Client: A methionine, with its long, flexible, oily side chain, sits on a helix of my target, a Rap1a immunity protein domain-containing protein from Bdellovibrionota. What would an antibody Fv need to bind around there?

The target, possibly one domain of the protein: MKTKLSILALVLAFGPYTLLQHAKVMDVPLGAFLGEWSYANGYDFSAKIFNNFACHKNEAVACSLLAELEARSGDMIQASNLTMKACSLGLSSACPQILE

The starting Fv: VH: QVQLVQSGAEVKKPGSSVKVSCKASGGSIRNYIISWVRQAPGQGLEWMGGIVLMFDAINYAQKFQGRVTITADESTSTAYMELSSLRSEDTAVYYCARSGSLGTNYDYGMKVWGQGTLVTVSS VL: AIRMTQSPSSVSASVGDRVTITCRASQGIGNAVAWYQQKPGRAPKLLISTASTLQSGVPSRFSGGGSGRGFTLTISSLQLEDFATYYCQQDDRLPWTFGQGTKVEIK

The predicted pose of the binder on its target:
Amino acid sequence: MKTKLSILALVLAFGPYTLLQHAKVMDVPLGAFLGEWSYANGYDFSAKIFNNFACHKNEAVACSLLAELEARSGDMIQASNLTMKACSLGLSSACPQILE
Amino acid sequence: QVQLVQSGAEVKKPGSSVKVSCKASGGSIRNYIISWVRQAPGQGLEWMGGIVLMFDAINYAQKFQGRVTITADESTSTAYMELSSLRSEDTAVYYCARSGSLGTNYDYGMKVWGQGTLVTVSS
Amino acid sequence: AIRMTQSPSSVSASVGDRVTITCRASQGIGNAVAWYQQKPGRAPKLLISTASTLQSGVPSRFSGGGSGRGFTLTISSLQLEDFATYYCQQDDRLPWTFGQGTKVEIK
């Protein structure tokens, strides 16, 4: 119990900061992995931080996940800009279909 | 060109629910914001909420939070709005509308509108 | 939520008149304003987006202006088909909100 609570407290209190330190030191694939992991677990604050890092390093999936997080929070301008970047980076699912 | 075709008019009793459909023909709904806007008789326009299907991102106006459910089905290019616990003041024309595409230069306007669905709530 | 206040609530005008409708936002919204025309029994029609961008197929007598909190829609020479209700809308942040409308009536 104490070990689980201590680990949980560190993740909740310092998780984003700690994860950022590891992402900056280790490599881009770790940042992208932590972004996806945070997103999948509903840790929106951490997910925004790690996916922003990975998107800045041109990871297309990270840009798409960040776009989704911005859309859910109602920032459609940012969501659209990030979707455009994901498409330009080769993520075809982020590209609009122009059939009109 | 894209058209939004809505389901037909409905007459409902207080306390019931209504589900209005909005089918896109000649175009997509995946990359767009699909909004629901209502207009009571003689009144102005009121945004109820919207969905971005590519992200499963749904936003509701606070006034409708808890009573409205917006969904969409990509395979049929159809969006849905369900309003529960109907009251007489919910009598209105309900419109769906499609904004510009995400992933392009975002256009802030609702360019394509459905024909509207009259929902009448009477006892 | 951002309140959008239109003025006037109605205008009585003749064909050929210049009509100006004003819309004010309760907060700064840059140029994130759209203008719609609605005729009775019909869906709204987008005229102007991003405060001043005229939509395809909209006559050039329609123009939009303003930024920040104050916005205008101008019809330079009113035509018979322009008698309708006009709405401004902010799309800067959710929830999107409309002005209360301005009815343009024939004198």

Consultant: Every structure and outcome here is computed, with no experiment behind it. Numbering is sequential along each chain; antibody residues are marked heavy or light, and the rest are the target's. Each design builds on the running best and is compared with it.

Client: How do heavy Asn31Asp in CDR-H1, heavy Tyr106Ala in CDR-H3 and light Leu94Tyr in CDR-L3 fare?

Consultant: They are predicted to be deleterious, so the start remains the running best. Neither antibody is placed reliably on the target, so contacts cannot say why.

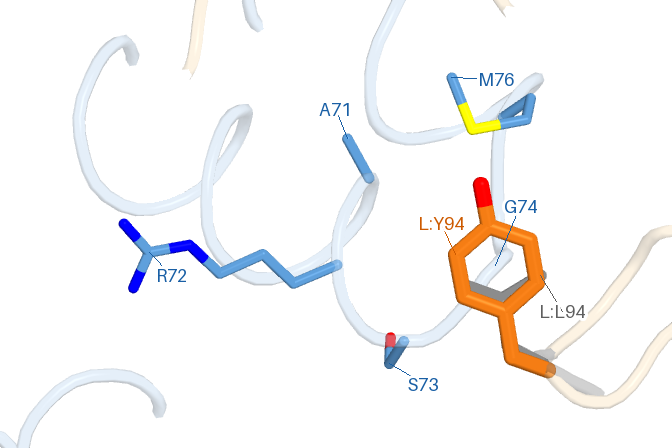
Light Leu94Tyr near Gly74 and Met76, with the old binder laid onto the new pose, the old side chain gray, the new orange and target residues blue. Here and below, any dashes link polar atoms that lie close in one sampled model; the text counts only contacts that most of the models share.

Client: What about heavy Phe55Lys and Ala57Trp in CDR-H2, with heavy Asn105Met in CDR-H3?

Consultant: This design underperforms in silico and is dropped. Its placement is again too uncertain to interpret.

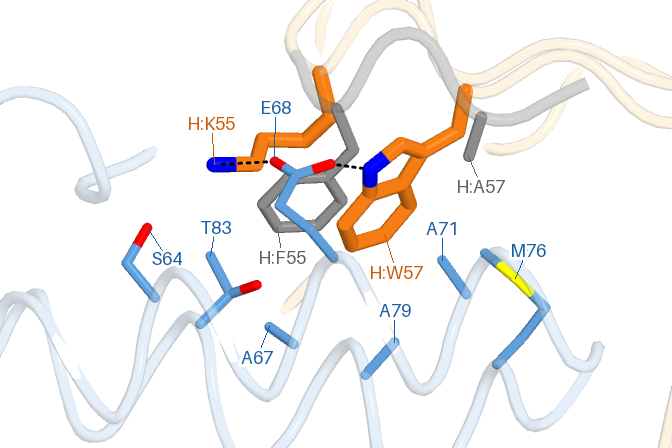
Heavy Ala57Trp and Phe55Lys near Ala67, Glu68, Ala71 and Met76.

Client: And heavy Ile33Val in CDR-H1, with heavy Asn105Ser?

Consultant: The pair is expected to help and becomes the running best. A credible pose emerges, with heavy Val33 against Met76 and heavy Ser105 grazing Met84. Smaller side chains may let the loops settle closer, but neither replacement can be credited alone.

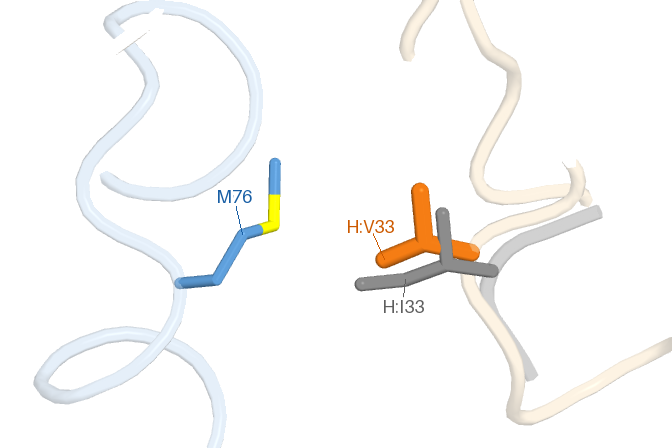
Heavy Ile33Val beside Met76.

Client: What does light Asp91Tyr in CDR-L3 do?

Consultant: It is predicted to boost binding and is kept. The aspartate has no stable target contact, whereas the tyrosine rests on Ile77, whose hydrocarbon probably suits a ring better than a charge. Elsewhere, heavy Met54 gains Ala94 and heavy Leu102 gains Thr83, though hydrogen bonds to Gln97 and Ser80 are lost.

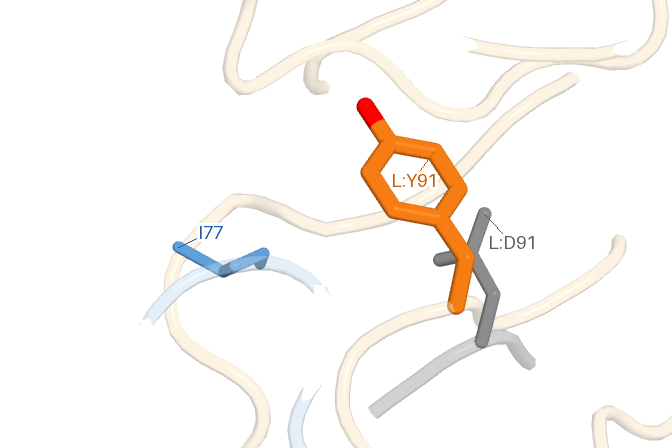
Light Asp91Tyr beside Ile77.

Client: How about heavy Phe55Tyr, heavy Tyr106Ser and light Leu94Phe?

Consultant: Together they are predicted to be beneficial, and all carry forward. Heavy Tyr55 keeps the ring's contacts with Ala67, Glu68 and Ala71, trading a backbone hydrogen bond to Arg72 for a side-chain bond to Thr83. Heavy Ser106 retains Ile77 but gives up Asn81 and Met84, while light Phe94 meets Gly74 and Met76 as the leucine does. The added hydroxyl at heavy 55 is a plausible contributor, though it is not isolated.

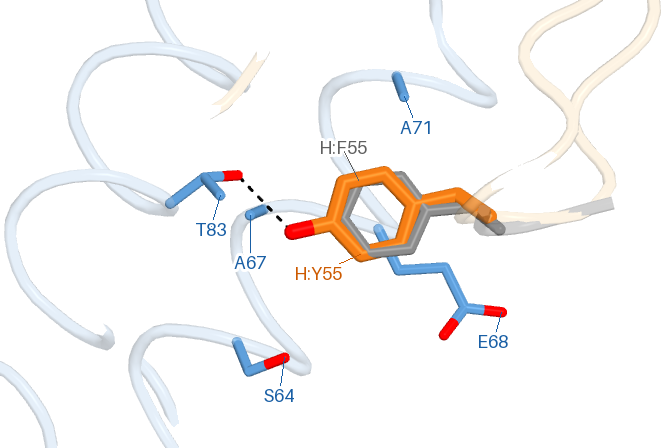
Heavy Phe55Tyr among Ala67, Glu68, Ala71 and Thr83.

Client: What happens with heavy Val33Ile, plus heavy Asp56Glu in CDR-H2?

Consultant: That design is far less likely to bind, by the model, and is discarded. Isoleucine still reaches Met76, but glutamate loses the aspartate's faint touch on Arg72. In CDR-L3, light Arg93 stops packing against Asp75 and light Trp96 leaves Met76, suggesting that extra bulk shifts the fit across both chains.

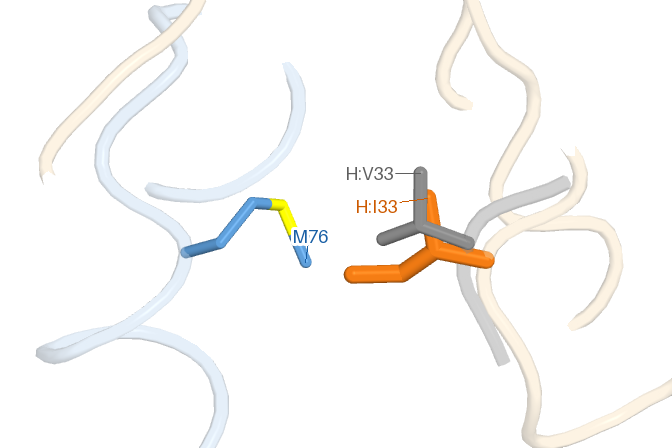
Heavy Val33Ile beside Met76.

Client: And heavy Ser28Thr in CDR-H1, heavy Tyr55Val and light Tyr91Pro?

Consultant: They are expected to hurt, so the running best stands. Heavy Thr28 picks up Leu99, but heavy Val55 loses Ala67 and the Thr83 hydrogen bond, and light Pro91 only brushes Ile77. Removing both rings probably leaves the helices less well covered.

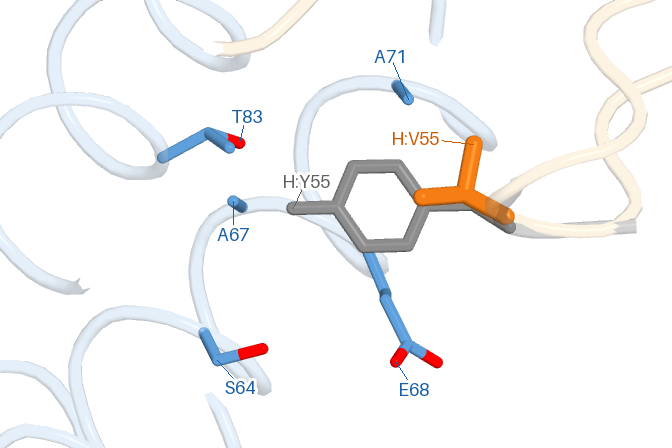
Heavy Tyr55Val among Ala67, Glu68, Ala71 and Thr83.

Client: What about light Asp92Leu in CDR-L3?

Consultant: It is predicted to diminish binding and is left out. Either residue merely skims Gly74, Asp75 and Ile77, so the contacts do not explain the decline.

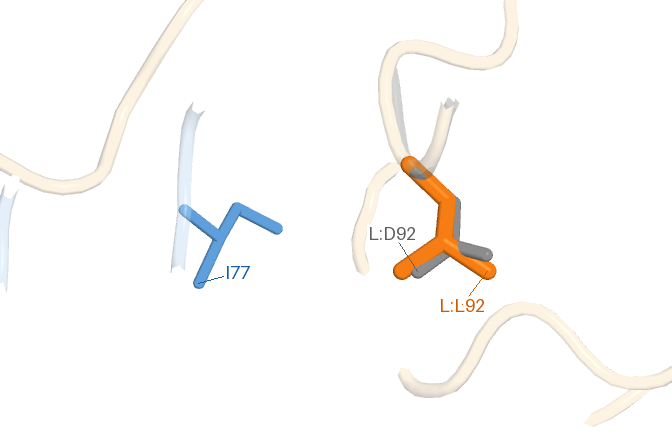
Light Asp92Leu near Ile77.

Client: How do heavy Val33Leu, heavy Ala57Thr and light Tyr91Leu fare?

Consultant: They underperform badly in silico, and none is kept. Heavy Leu33 stays on Met76, but heavy Thr57 loses Ala71 and light Leu91 leaves Ile77. Heavy Val52, Tyr55 and Ser106 also lose Met76, Ala71 and Ile77, respectively. Crowding at the two small positions, the missing ring, or both could be responsible.

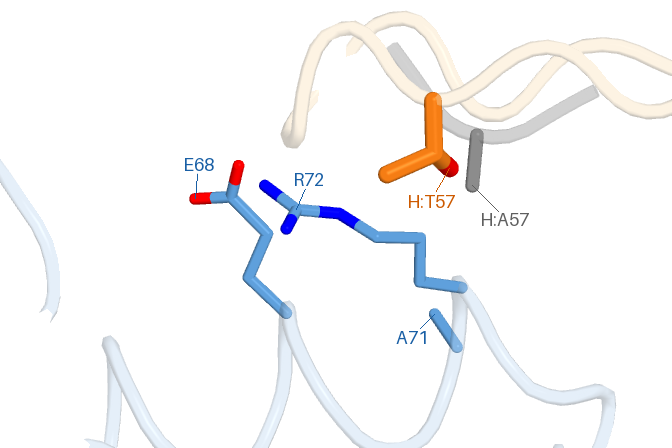
Heavy Ala57Thr near Glu68, Ala71 and Arg72.

Client: And heavy Val52Phe in CDR-H2, with heavy Leu102Met in CDR-H3?

Consultant: The pair is predicted to be strongly deleterious and is set aside. Heavy Phe52 still meets Met76. Heavy Leu102 covers Met76, Ala79, Ser80 and Thr83, but methionine keeps only Thr83, and heavy Ser105 loses its backbone bond to Ser80. Branched leucine may fit this helix better, or the new ring may push the antibody away.

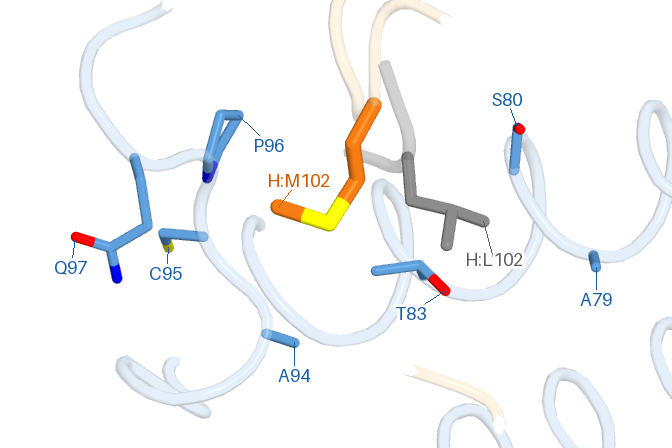
Heavy Leu102Met near Ala79, Ser80, Thr83 and Pro96.

Client: What does heavy Tyr55Thr do alone?

Consultant: It is expected to hurt greatly, so tyrosine stays. Threonine keeps Glu68 and Ala71 and bonds to Arg72 through its backbone, but loses Ala67 and Thr83, while heavy Leu102 slips off Met76. A hydroxyl alone seems insufficient: like valine, threonine lacks the ring's reach.

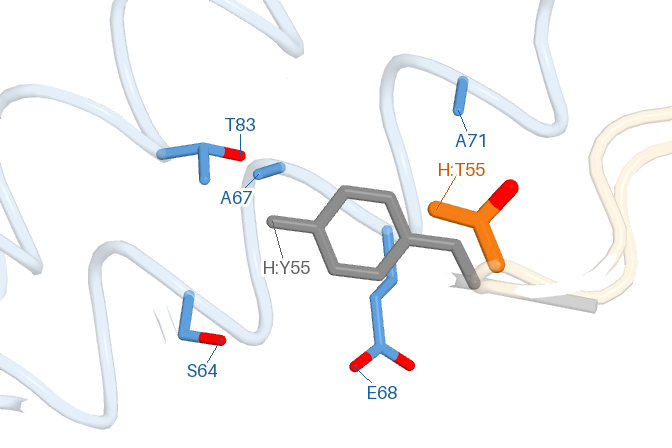
Heavy Tyr55Thr among Ala67, Glu68, Ala71 and Thr83.

Client: How about heavy Asn31Tyr, with heavy Thr104Gly in CDR-H3?

Consultant: By the model, this design is less likely to bind, and it is dropped. Heavy Tyr31 firms up a marginal contact with Gln97, and heavy Tyr55 gains Met76 and Ala79, but heavy Leu102 loses its packing on Met76, Ala79 and Ser80. Heavy 104 hardly meets the target either way, so glycine may act by loosening the loop.

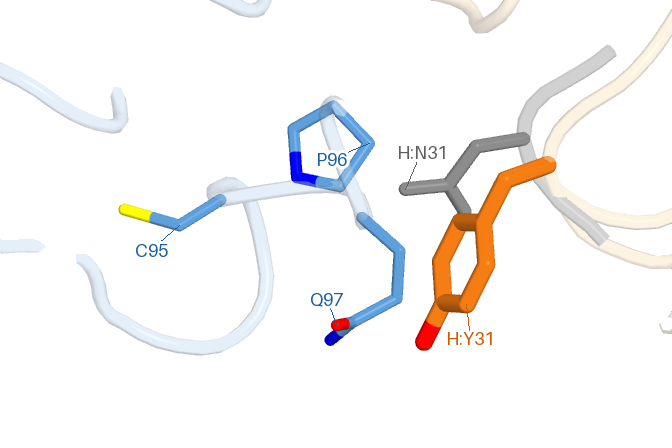
Heavy Asn31Tyr near Cys95, Pro96 and Gln97.

Client: What about heavy Gly103Thr and Tyr108Leu in CDR-H3, with light Phe94Gln?

Consultant: This design outperforms the running best by a wide margin in silico and replaces it. Heavy Thr103 lies against Pro96, where glycine offers only a glancing touch. Heavy Leu108 keeps Met76 and exchanges Ser80 for Ile77, a natural partner for leucine. Light Gln94 preserves the contacts with Gly74 and Met76, including a backbone-to-backbone bond to Gly74. Heavy Tyr55 gains Ala79 and heavy Asp56 bonds to Arg72, although heavy Leu102 loses Met76 and Ala79. The credit belongs to the replacements jointly.

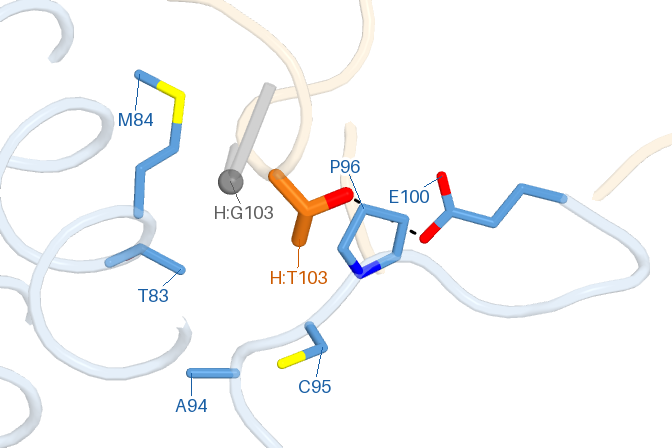
Heavy Gly103Thr near Thr83, Met84, Ala94 and Pro96.

Client: And heavy Ser28Arg, Val52Asp and Asp56Glu?

Consultant: They are predicted to diminish binding sharply and are not kept. In the running best, these positions graze Glu100, cover Met76 and bond to Arg72, respectively; the variant has no dependable pose to compare. Burying a charge against Met76 is one possible cause.

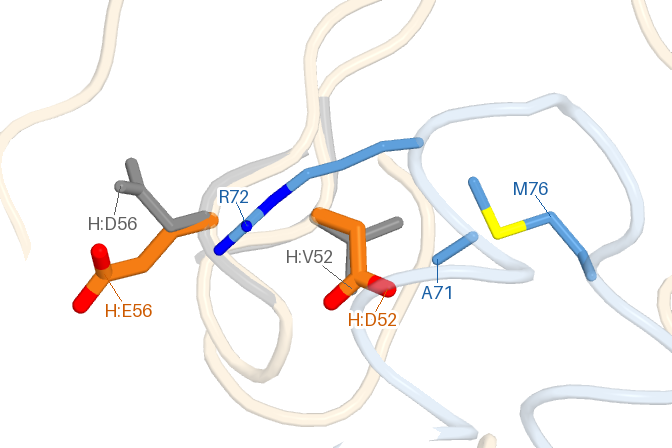
Heavy Val52Asp and Asp56Glu near Ala71, Arg72 and Met76, with the variant laid onto the earlier design's pose.

Client: What happens with heavy Val52Lys, heavy Ser105Ile and light Tyr91Leu?

Consultant: They are expected to hurt severely, leaving the running best unchanged. The old residues engage Met76, Ser80 and Ile77, respectively, while the new ones cannot be placed with confidence. A charge at heavy 52 is again suspect, but so are the lost ring and the added bulk.

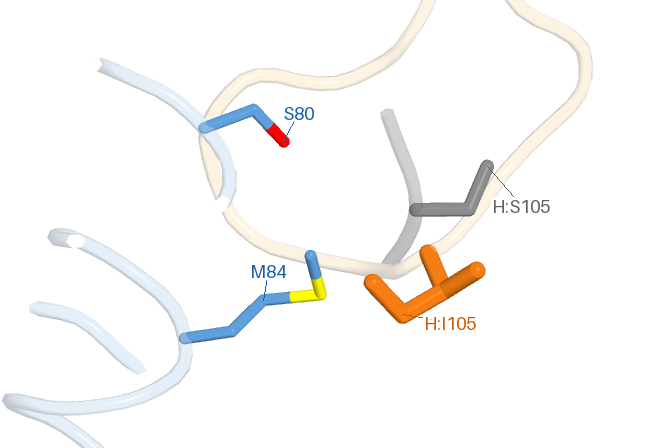
Heavy Ser105Ile near Ser80 and Met84, with the variant laid onto the earlier design's pose.

Client: Which design is best overall?

Consultant: The one carrying heavy Ile33Val, Phe55Tyr, Gly103Thr, Asn105Ser, Tyr106Ser and Tyr108Leu, with light Asp91Tyr and Leu94Gln. Its interface is confidently predicted, and by the model it is far more likely to bind than the start.

Its sequence: VH: QVQLVQSGAEVKKPGSSVKVSCKASGGSIRNYVISWVRQAPGQGLEWMGGIVLMYDAINYAQKFQGRVTITADESTSTAYMELSSLRSEDTAVYYCARSGSLTTSSDLGMKVWGQGTLVTVSS VL: AIRMTQSPSSVSASVGDRVTITCRASQGIGNAVAWYQQKPGRAPKLLISTASTLQSGVPSRFSGGGSGRGFTLTISSLQLEDFATYYCQQYDRQPWTFGQGTKVEIK

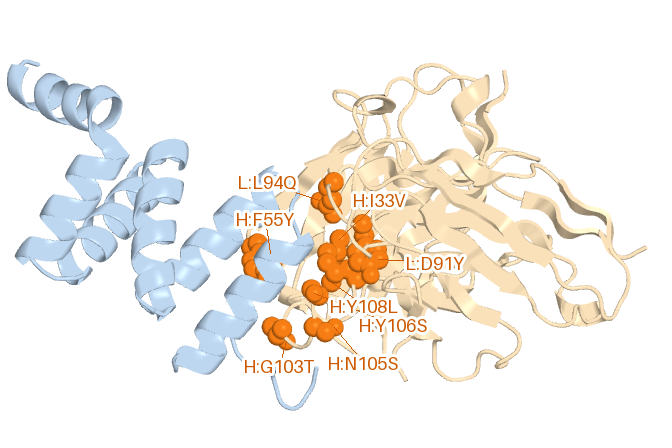
The whole final complex, with the target pale blue, the binder pale orange and side chains that differ from the start as orange spheres.

Client: So what does this target want from a binder?

Consultant: The predictions favor a hydrophobic collar around Met76, formed by heavy Val33, Val52 and Leu108 and light Trp96, with an aromatic ring at light 91 over Ile77. They favor tyrosine at heavy 55, spanning Ala67 to Ala79 and bonding to Thr83.

Around that core, the favored design holds Ser80 through the backbones of heavy Leu102 and Ser105, covers Pro96 with heavy Thr103 and Thr104, and forms a salt bridge from light Arg93 to Asp75. Light 94 bonds to Gly74 through its backbone, which seems to allow varied side chains.

The predictions argue against a short side chain at heavy 55 and leucine at light 92. Less certainly, since these replacements come in combinations, they disfavor charge at heavy 52, extra bulk at heavy 33, 52 or 57, glutamate at heavy 56, and losing the ring at light 91.